# Reviewing a minibinder against a MarR family regulator

The starting design was a 93-residue, three-helix minibinder set against a DNA-binding MarR family transcriptional regulator from Bacillaceae.

Target: MIEEKEQIQRFMASLREIRKLMDQVIRVIATEMDSTPLQLFVLSYLGKNPDQSLKHLADELKVSNSTMSGVVDRLVQSNLVKRDRSSEDRRVLVMNLTEEGKDKQNQFKDFFYKRLEEVEQLPEEDMETLLSLHQKVIAQIKKGSLTHE

Starting design: DDDEFEEIYEEFLELEEESAEKGNKKGRLAAFFLYLLILQAAEIQYDFEQQIEDAIEKNGEDKEEVRRIIEEAEEDRKRAMRFLKFMAFIFSD

Co-folded model of the target and the binder:
Amino acid sequence: MIEEKEQIQRFMASLREIRKLMDQVIRVIATEMDSTPLQLFVLSYLGKNPDQSLKHLADELKVSNSTMSGVVDRLVQSNLVKRDRSSEDRRVLVMNLTEEGKDKQNQFKDFFYKRLEEVEQLPEEDMETLLSLHQKVIAQIKKGSLTHE
Amino acid sequence: DDDEFEEIYEEFLELEEESAEKGNKKGRLAAFFLYLLILQAAEIQYDFEQQIEDAIEKNGEDKEEVRRIIEEAEEDRKRAMRFLKFMAFIFSD
Repeated sequence: MIEEKEQIQRFMASLREIRKLMDQVIRVIATEMDSTPLQLFVLSYLGKNPDQSLKHLADELKVSNSTMSGVVDRLVQSNLVKRDRSSEDRRVLVMNLTEEGKDKQNQFKDFFYKRLEEVEQLPEEDMETLLSLHQKVIAQIKKGSLTHE
Repeated sequence: DDDEFEEIYEEFLELEEESAEKGNKKGRLAAFFLYLLILQAAEIQYDFEQQIEDAIEKNGEDKEEVRRIIEEAEEDRKRAMRFLKFMAFIFSD
């Protein structure tokens, strides 16, 4: 009965607030880079996963094929993404980063790390305590939420 | 479907450990941020489970409506989890 459930709900609310702040940081960085968040996510995805079809990109980012087509067209026009023929099936077009696209992805990483440097100003001891408490919370959530009685 | 949180949890922990082992400022920031992503994945999973419980309580015997609500909640959960995966790509080399 329960103070414990109320504490979990308050903790989850604070996590939602952090997620909103992270999204805001991404939007600010995208604006500074004259890009959209979706464009930056496509670059990040292709940096890790080359040779992707338009359909796979749309499925992974949960947008329509027509929306992804427009995003990719703009990235190609900006020389950040190129279309290649698949080595497995030359009838299939796949997307890859250009050299400029790779540079833009690295710039995005650097901007993001710079925004996170403010968090590192916490004393090391406080950071370690925070991480330890979060791991304990995760363990409790997995016990209560995932087992369902 | 039901183990997606576990897969994300294990993937992000592995990335966190790799980042922390670098021992430099960038690695420590990545490790901290990856812990935040793990917690956000737990928040998304918790909210999903609450939406299902609420749908069953409010619509109990209307199986079609419960199914619609669950399907919409599942799509939202998957989109949010994929967003966290893309943010984690920021930290992978």

All structures and binding outcomes here were computed, and none was measured in an assay.

The binder's second helix lay along the target's M12 to M22 stretch and against its L116 to I138 region. The third helix reached the target's F41, Y45 and F112, while the first touched I138 and K142. Each variant was compared with the parent sequence, the best design up to that point. Substitutions always refer to binder residues.

## L39V, E43D and E53L

L39 had packed against the target's L15, H134 and I138, and E43 had formed salt bridges with its R16 and R19. E53 had no lasting contact. In predicted binding, these substitutions made the binder inferior to the parent sequence. The complex could not be modelled with confidence, so the contacts offered no explanation.

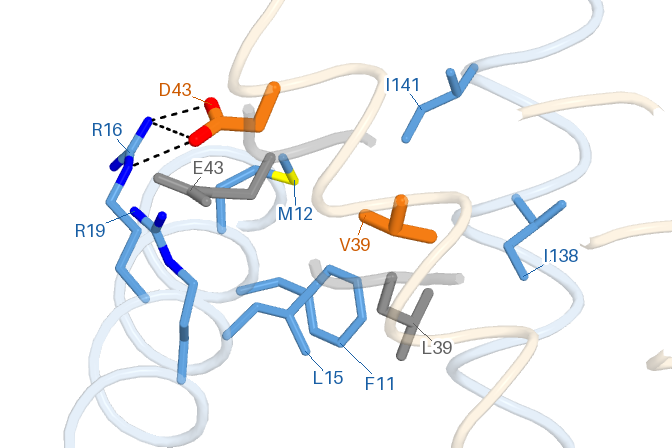
L39V and E43D near the target's L15, R16, R19 and I138, with old side chains gray, new ones orange and target residues blue. Dashes in these pictures mark polar contacts in a single prediction; a bond that most other predictions lack is treated as absent in the text.

## E6D, E43R and I44T

E6 had paired with the target's K142, E43 with R16 and R19, and I44 had rested on R19. The variant was predicted to be less able to bind. The pose shifted, D6 and T44 made no stable contact, and R43 kept only the target's M12. Placing an arginine beside two target arginines probably caused repulsion.

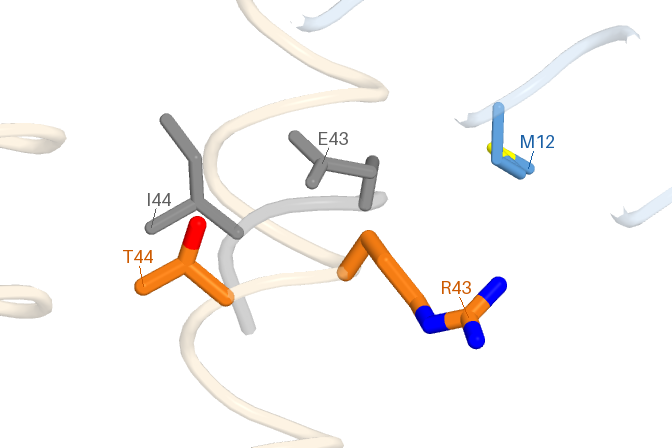
E43R and I44T with the target's M12, the old binder overlaid on the new pose.

## Y35A

Y35 had packed against the target's L131 and Q135, hydrogen-bonding to the latter. The model suggested higher affinity with alanine, and the substitution was kept. A35 only grazed the target's L131 and I138. The ring may have crowded this spot, costing more than its hydrogen bond returned.

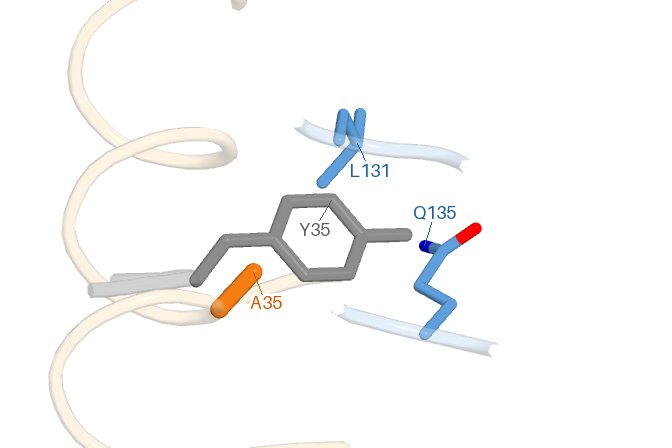
Y35A beside the target's L131 and Q135.

## K26R, A42L, E43Q and A80G

K26 had lain on the target's Y113 and A42 on I141. E43 still paired with the target's R16 and R19, and A80 brushed R19. Together the substitutions strengthened predicted binding, and all were carried forward.

R26 added a salt bridge to the target's D110, L42 stayed on I141, and G80 remained marginal. Q43 kept its packing on the target's M12, L15 and R16 and hydrogen-bonded to R19. Glutamine preserves glutamate's reach, which may have mattered more than charge, though no single substitution could be credited.

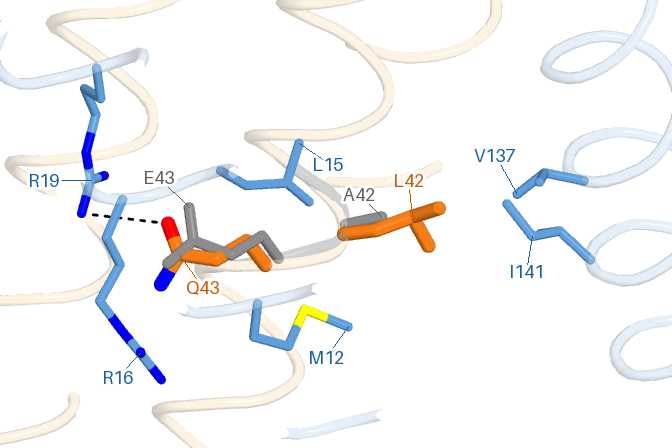
E43Q and A42L among the target's M12, L15, R16, R19 and I141.

## Y9W, R26Y and F32W

Y9 had touched the target's I138 and K142, R26 had paired with D110, and F32 had sat among E120, L122, M127 and L130. Predicted binding was weaker than the parent sequence's. W9 lost the target's K142, Y26 lost the salt bridge, and W32 shifted toward L131 and H134. That bulkier ring may have displaced the binder's E16 and A35, which both left the target's H134.

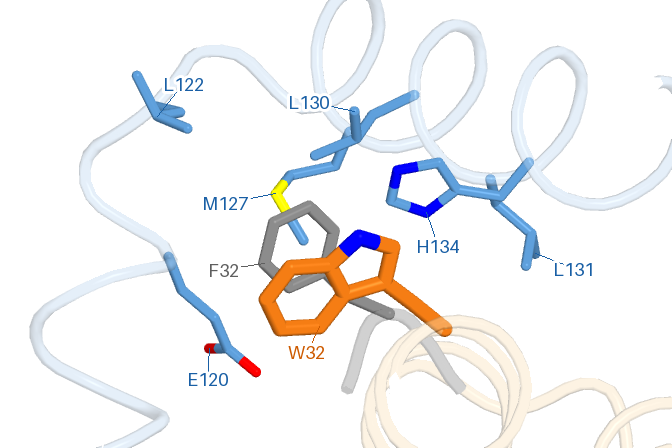
F32W with the target's E120, L122, M127, L130, L131 and H134.

## A20Y, L36I and Q40I

A20 had made no lasting contact, while L36 had touched the target's L130 and Q40 its R19. This set was predicted to make a superior binder, and it became the parent sequence. Y20 packed on the target's E128 and L131 and hydrogen-bonded to E128. I36 retained the target's L130, and I40 reached I18 as well as R19. The added nonpolar packing plausibly helped.

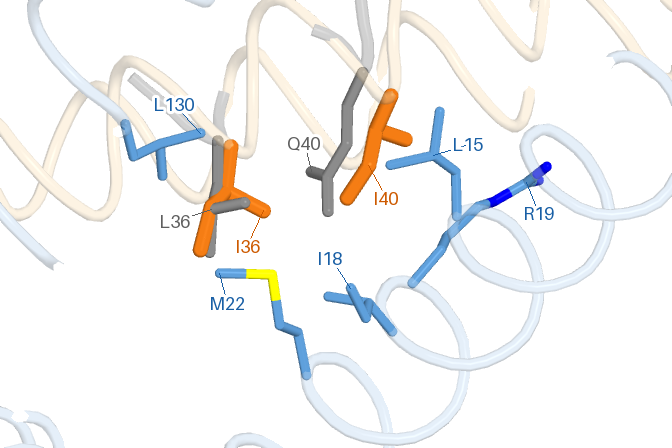
Q40I and L36I near the target's I18, R19 and L130.

## E16L, R26D and M87F

E16 had touched the target's L131 and hydrogen-bonded to H134, R26 had paired with D110, and M87 had packed on M22, I26 and F112. The variant was predicted to be far less able to bind. F87 kept the same partners, but L16 made only glancing contact and D26 lost the salt bridge. An acid near the target's D110 may have been repelled.

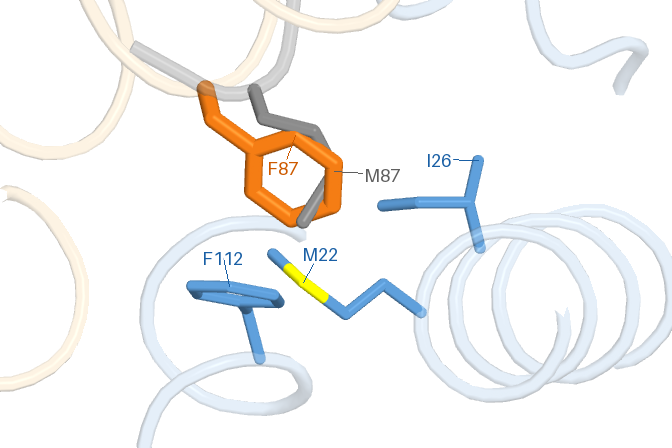
M87F against the target's M22, I26 and F112.

## I40Y

I40 had packed against the target's I18 and R19. The model put affinity much lower with tyrosine. Y40 hydrogen-bonded to the target's R19 but left I18, and the binder's first helix lost contacts with L131, I138 and K142. The ring was probably too large, disturbing the fit well beyond its own site.

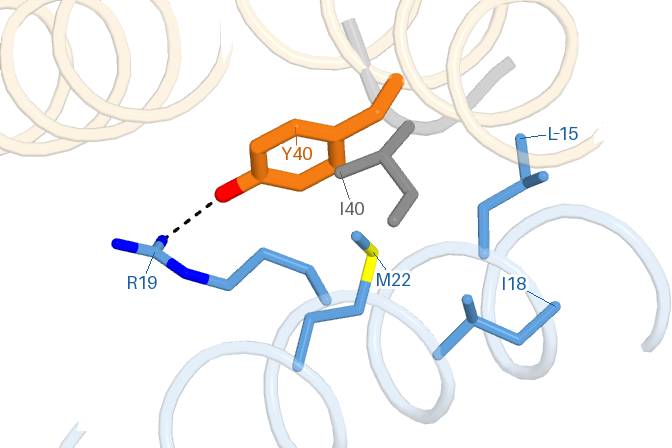
I40Y among the target's L15, I18, R19 and M22.

## D1M, E16A and F33M

D1 had been free of the target, E16 had contacted its L131 and H134, and F33 had packed on M22 and L116. Predicted binding stayed about the same, and the parent sequence was retained. M1 and A16 made no stable contact, while M33 kept both partners. The hydrogen bond from E16 therefore seemed dispensable, and methionine an adequate hydrophobic replacement.

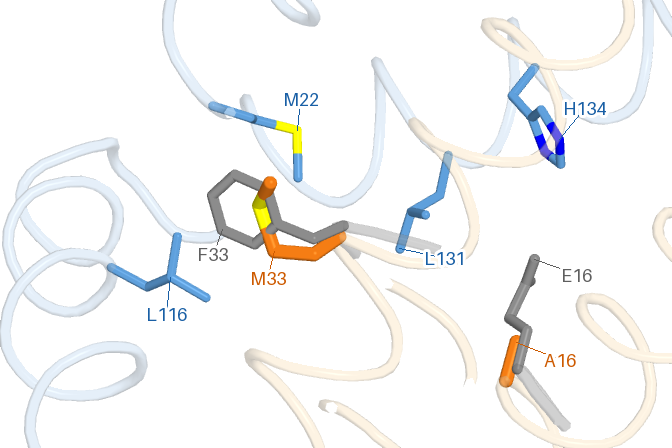
F33M and E16A with the target's M22, L116, L131 and H134.

## E6D, R28L, L37Q and F86P

E6 and R28 had paired with the target's K142 and E124, respectively. L37 had touched the target's M22, and F86 its L38, F41 and L61. Binding was computed to be far weaker. Both salt bridges disappeared, Q37 scarcely reached the target's M22, and P86 lost L38. Proline may also have distorted the third helix.

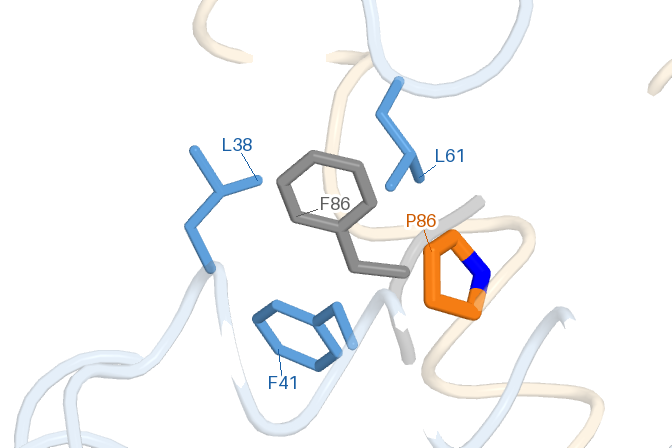
F86P beside the target's L38, F41 and L61.

## L37H, I38A, R67A and R79K

L37 had rested on the target's M22 and I38 on H134 and I138. Neither arginine had held a contact. These substitutions were predicted to improve binding, and all were kept. H37 stayed on the target's M22, A38 and K79 touched the target only lightly, and A67 remained clear. Elsewhere the binder's E4 gained a salt bridge to the target's K62, and its I36 reached I18. Trimming position 38 may have let the helix settle, though that was not isolated.

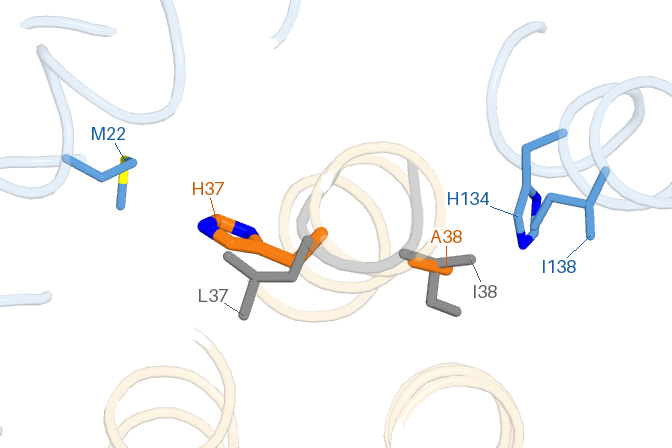
I38A and L37H near the target's M22, H134 and I138.

## L13P, A35S, D47N and M81Q

L13 had grazed the target's H134 and I138, A35 had packed on H134, D47 had paired with R16, and M81 had touched K62. The variant was expected to bind far less well. S35 gained hydrogen bonding to the target's H134 and Q81 kept K62, but N47 lost the salt bridge and P13 lost contact. The missing charge and a proline within the first helix were both plausible causes.

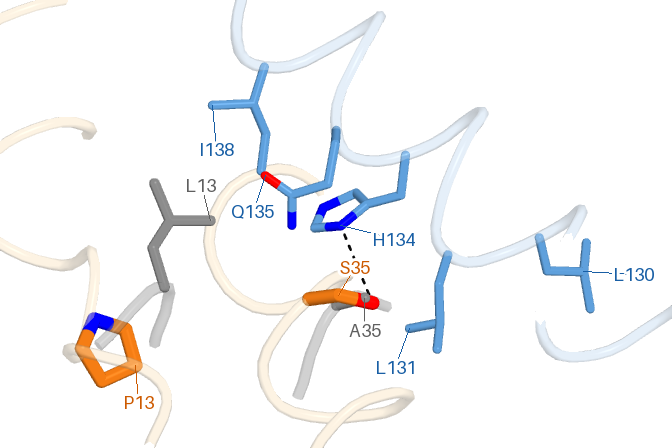
A35S and L13P near the target's L131, H134 and I138.

## Y20W, A38V and D47F

Y20 had engaged the target's E128 and L131, A38 had brushed I138, and D47 had paired with R16. Modelled affinity fell sharply. W20 made no stable contact and F47 hardly reached the target's R16, although V38 packed on H134 and I138. The lost polar pairings probably outweighed that packing, which may itself have been crowding.

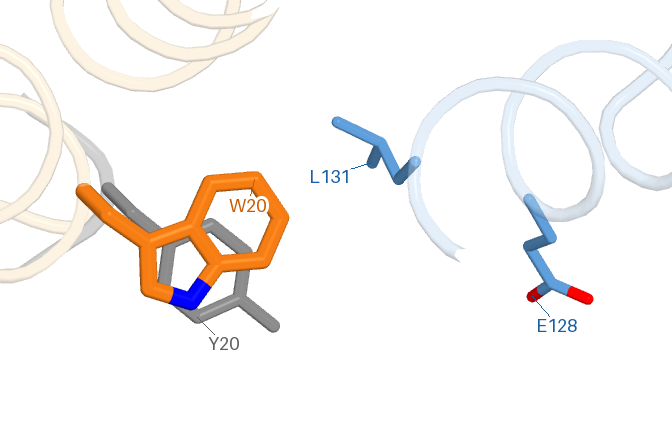
Y20W with the target's E128 and L131.

## F91I

F91 had packed against the target's F112, Y113 and L116. Isoleucine weakened predicted binding. I91 kept the target's F112 and made a backbone hydrogen bond to Y113, but no longer packed on Y113 or L116. The shorter, branched side chain apparently could not span the patch.

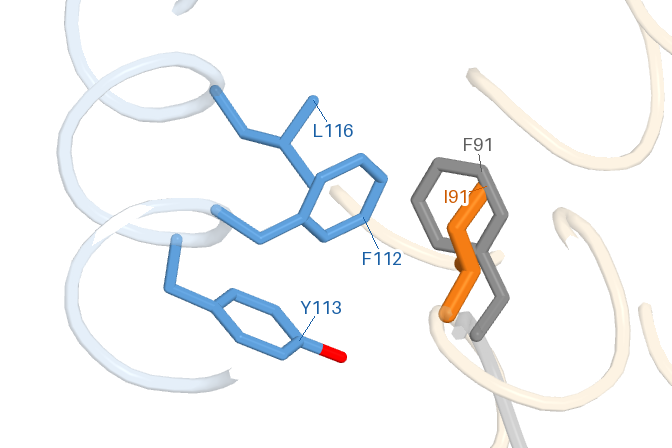
F91I against the target's F112, Y113 and L116.

## F33R, D47Y, E53H and F83V

F33 had packed on the target's M22 and L116, and F83 on R19, M22 and D23. D47 had paired with the target's R16, while E53 had no stable partner. Predicted binding was far weaker than the parent sequence's. No reliable pose emerged, so a penalty for burying charge at position 33 remained conjecture.

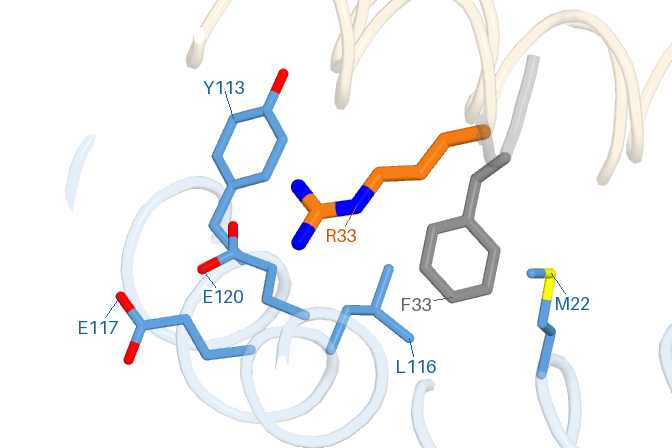
F33R near the target's M22, Y113 and L116.

## L42I, Q43Y, G80Q and M87W

L42 had touched the target's I138 and I141, Q43 its M12, L15 and R16, and M87 its M22 and I26. G80 had skimmed the target's R19. This set was predicted to make a far inferior binder. I42 lost the target's I138, Y43 lost L15 while hydrogen-bonding to R16, Q80 made no contact, and W87 added F112. The two large rings may have overfilled the interface.

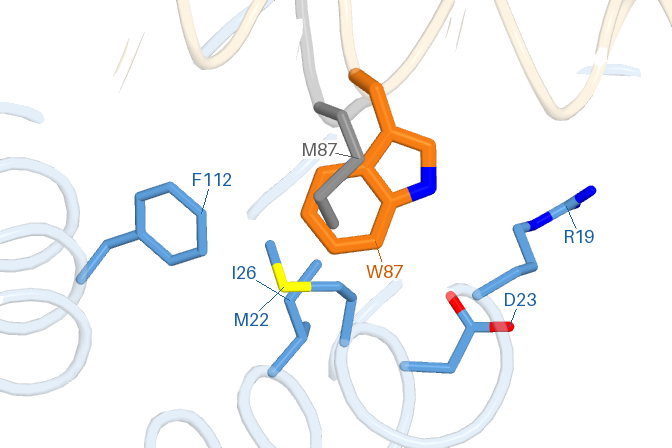
M87W among the target's M22, I26 and F112.

## E4V, E16Q, R28L and F91Y

E4 had paired with the target's K62 and R28 with E124 and E128. E16 had hydrogen-bonded to the target's H134, and F91 had covered F112, Y113 and L116. The variant was predicted to be much less able to bind. V4 and L28 lost contact, Q16 merely grazed the target's L131, and Y91 traded packing on Y113 for a backbone hydrogen bond. Since E16 had seemed dispensable, the lost salt bridges and altered packing were likelier causes.

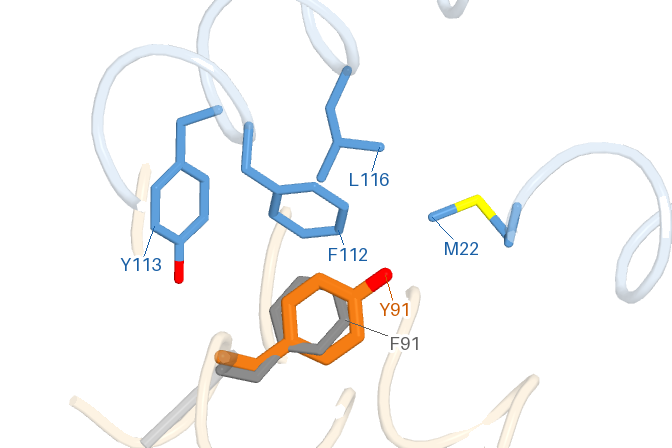
F91Y with the target's M22, F112, Y113 and L116.

## The final design and the target's preferences

The best design came from the L37H, I38A, R67A and R79K variant and also carried Y35A, K26R, A42L, E43Q, A80G, A20Y, L36I and Q40I. Its interface was modelled confidently, and its predicted binding was far better than the starting design's.

Final design: DDDEFEEIYEEFLELEEESYEKGNKRGRLAAFFLAIHALIALQIQYDFEQQIEDAIEKNGEDKEEVARIIEEAEEDRKKGMRFLKFMAFIFSD

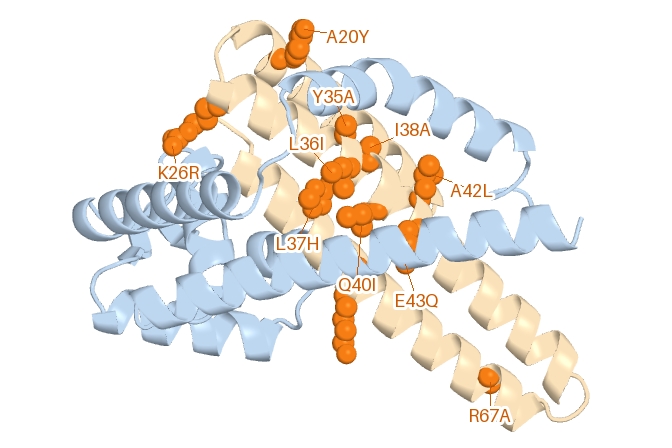
The whole final complex, with the target pale blue, the binder pale orange and side chains that differ from the start as orange spheres.

The predictions favored a closely fitted hydrophobic core. The binder's F32, I36, L39 and L42 covered the target's M127 to I141 stretch, while F33, F83, F86, M87 and F91 covered the surface around M22, I26 and F112. Single substitutions gave the firmest guidance: alanine over tyrosine at binder position 35, isoleucine over tyrosine at 40, and phenylalanine over isoleucine at 91.

Grouped substitutions pointed more tentatively to tyrosine at binder position 20, alanine at 38 and glutamine at 43. They also favored complementary charges, with the binder's D47 facing the target's R16 and its R26 and R28 facing the acidic residues from D110 to E128. The predictions argued against prolines within helices, like charges across the interface, and larger rings at binder positions 32, 43 and 87. A new hydrogen bond was no guarantee of better predicted binding when the surrounding fit suffered.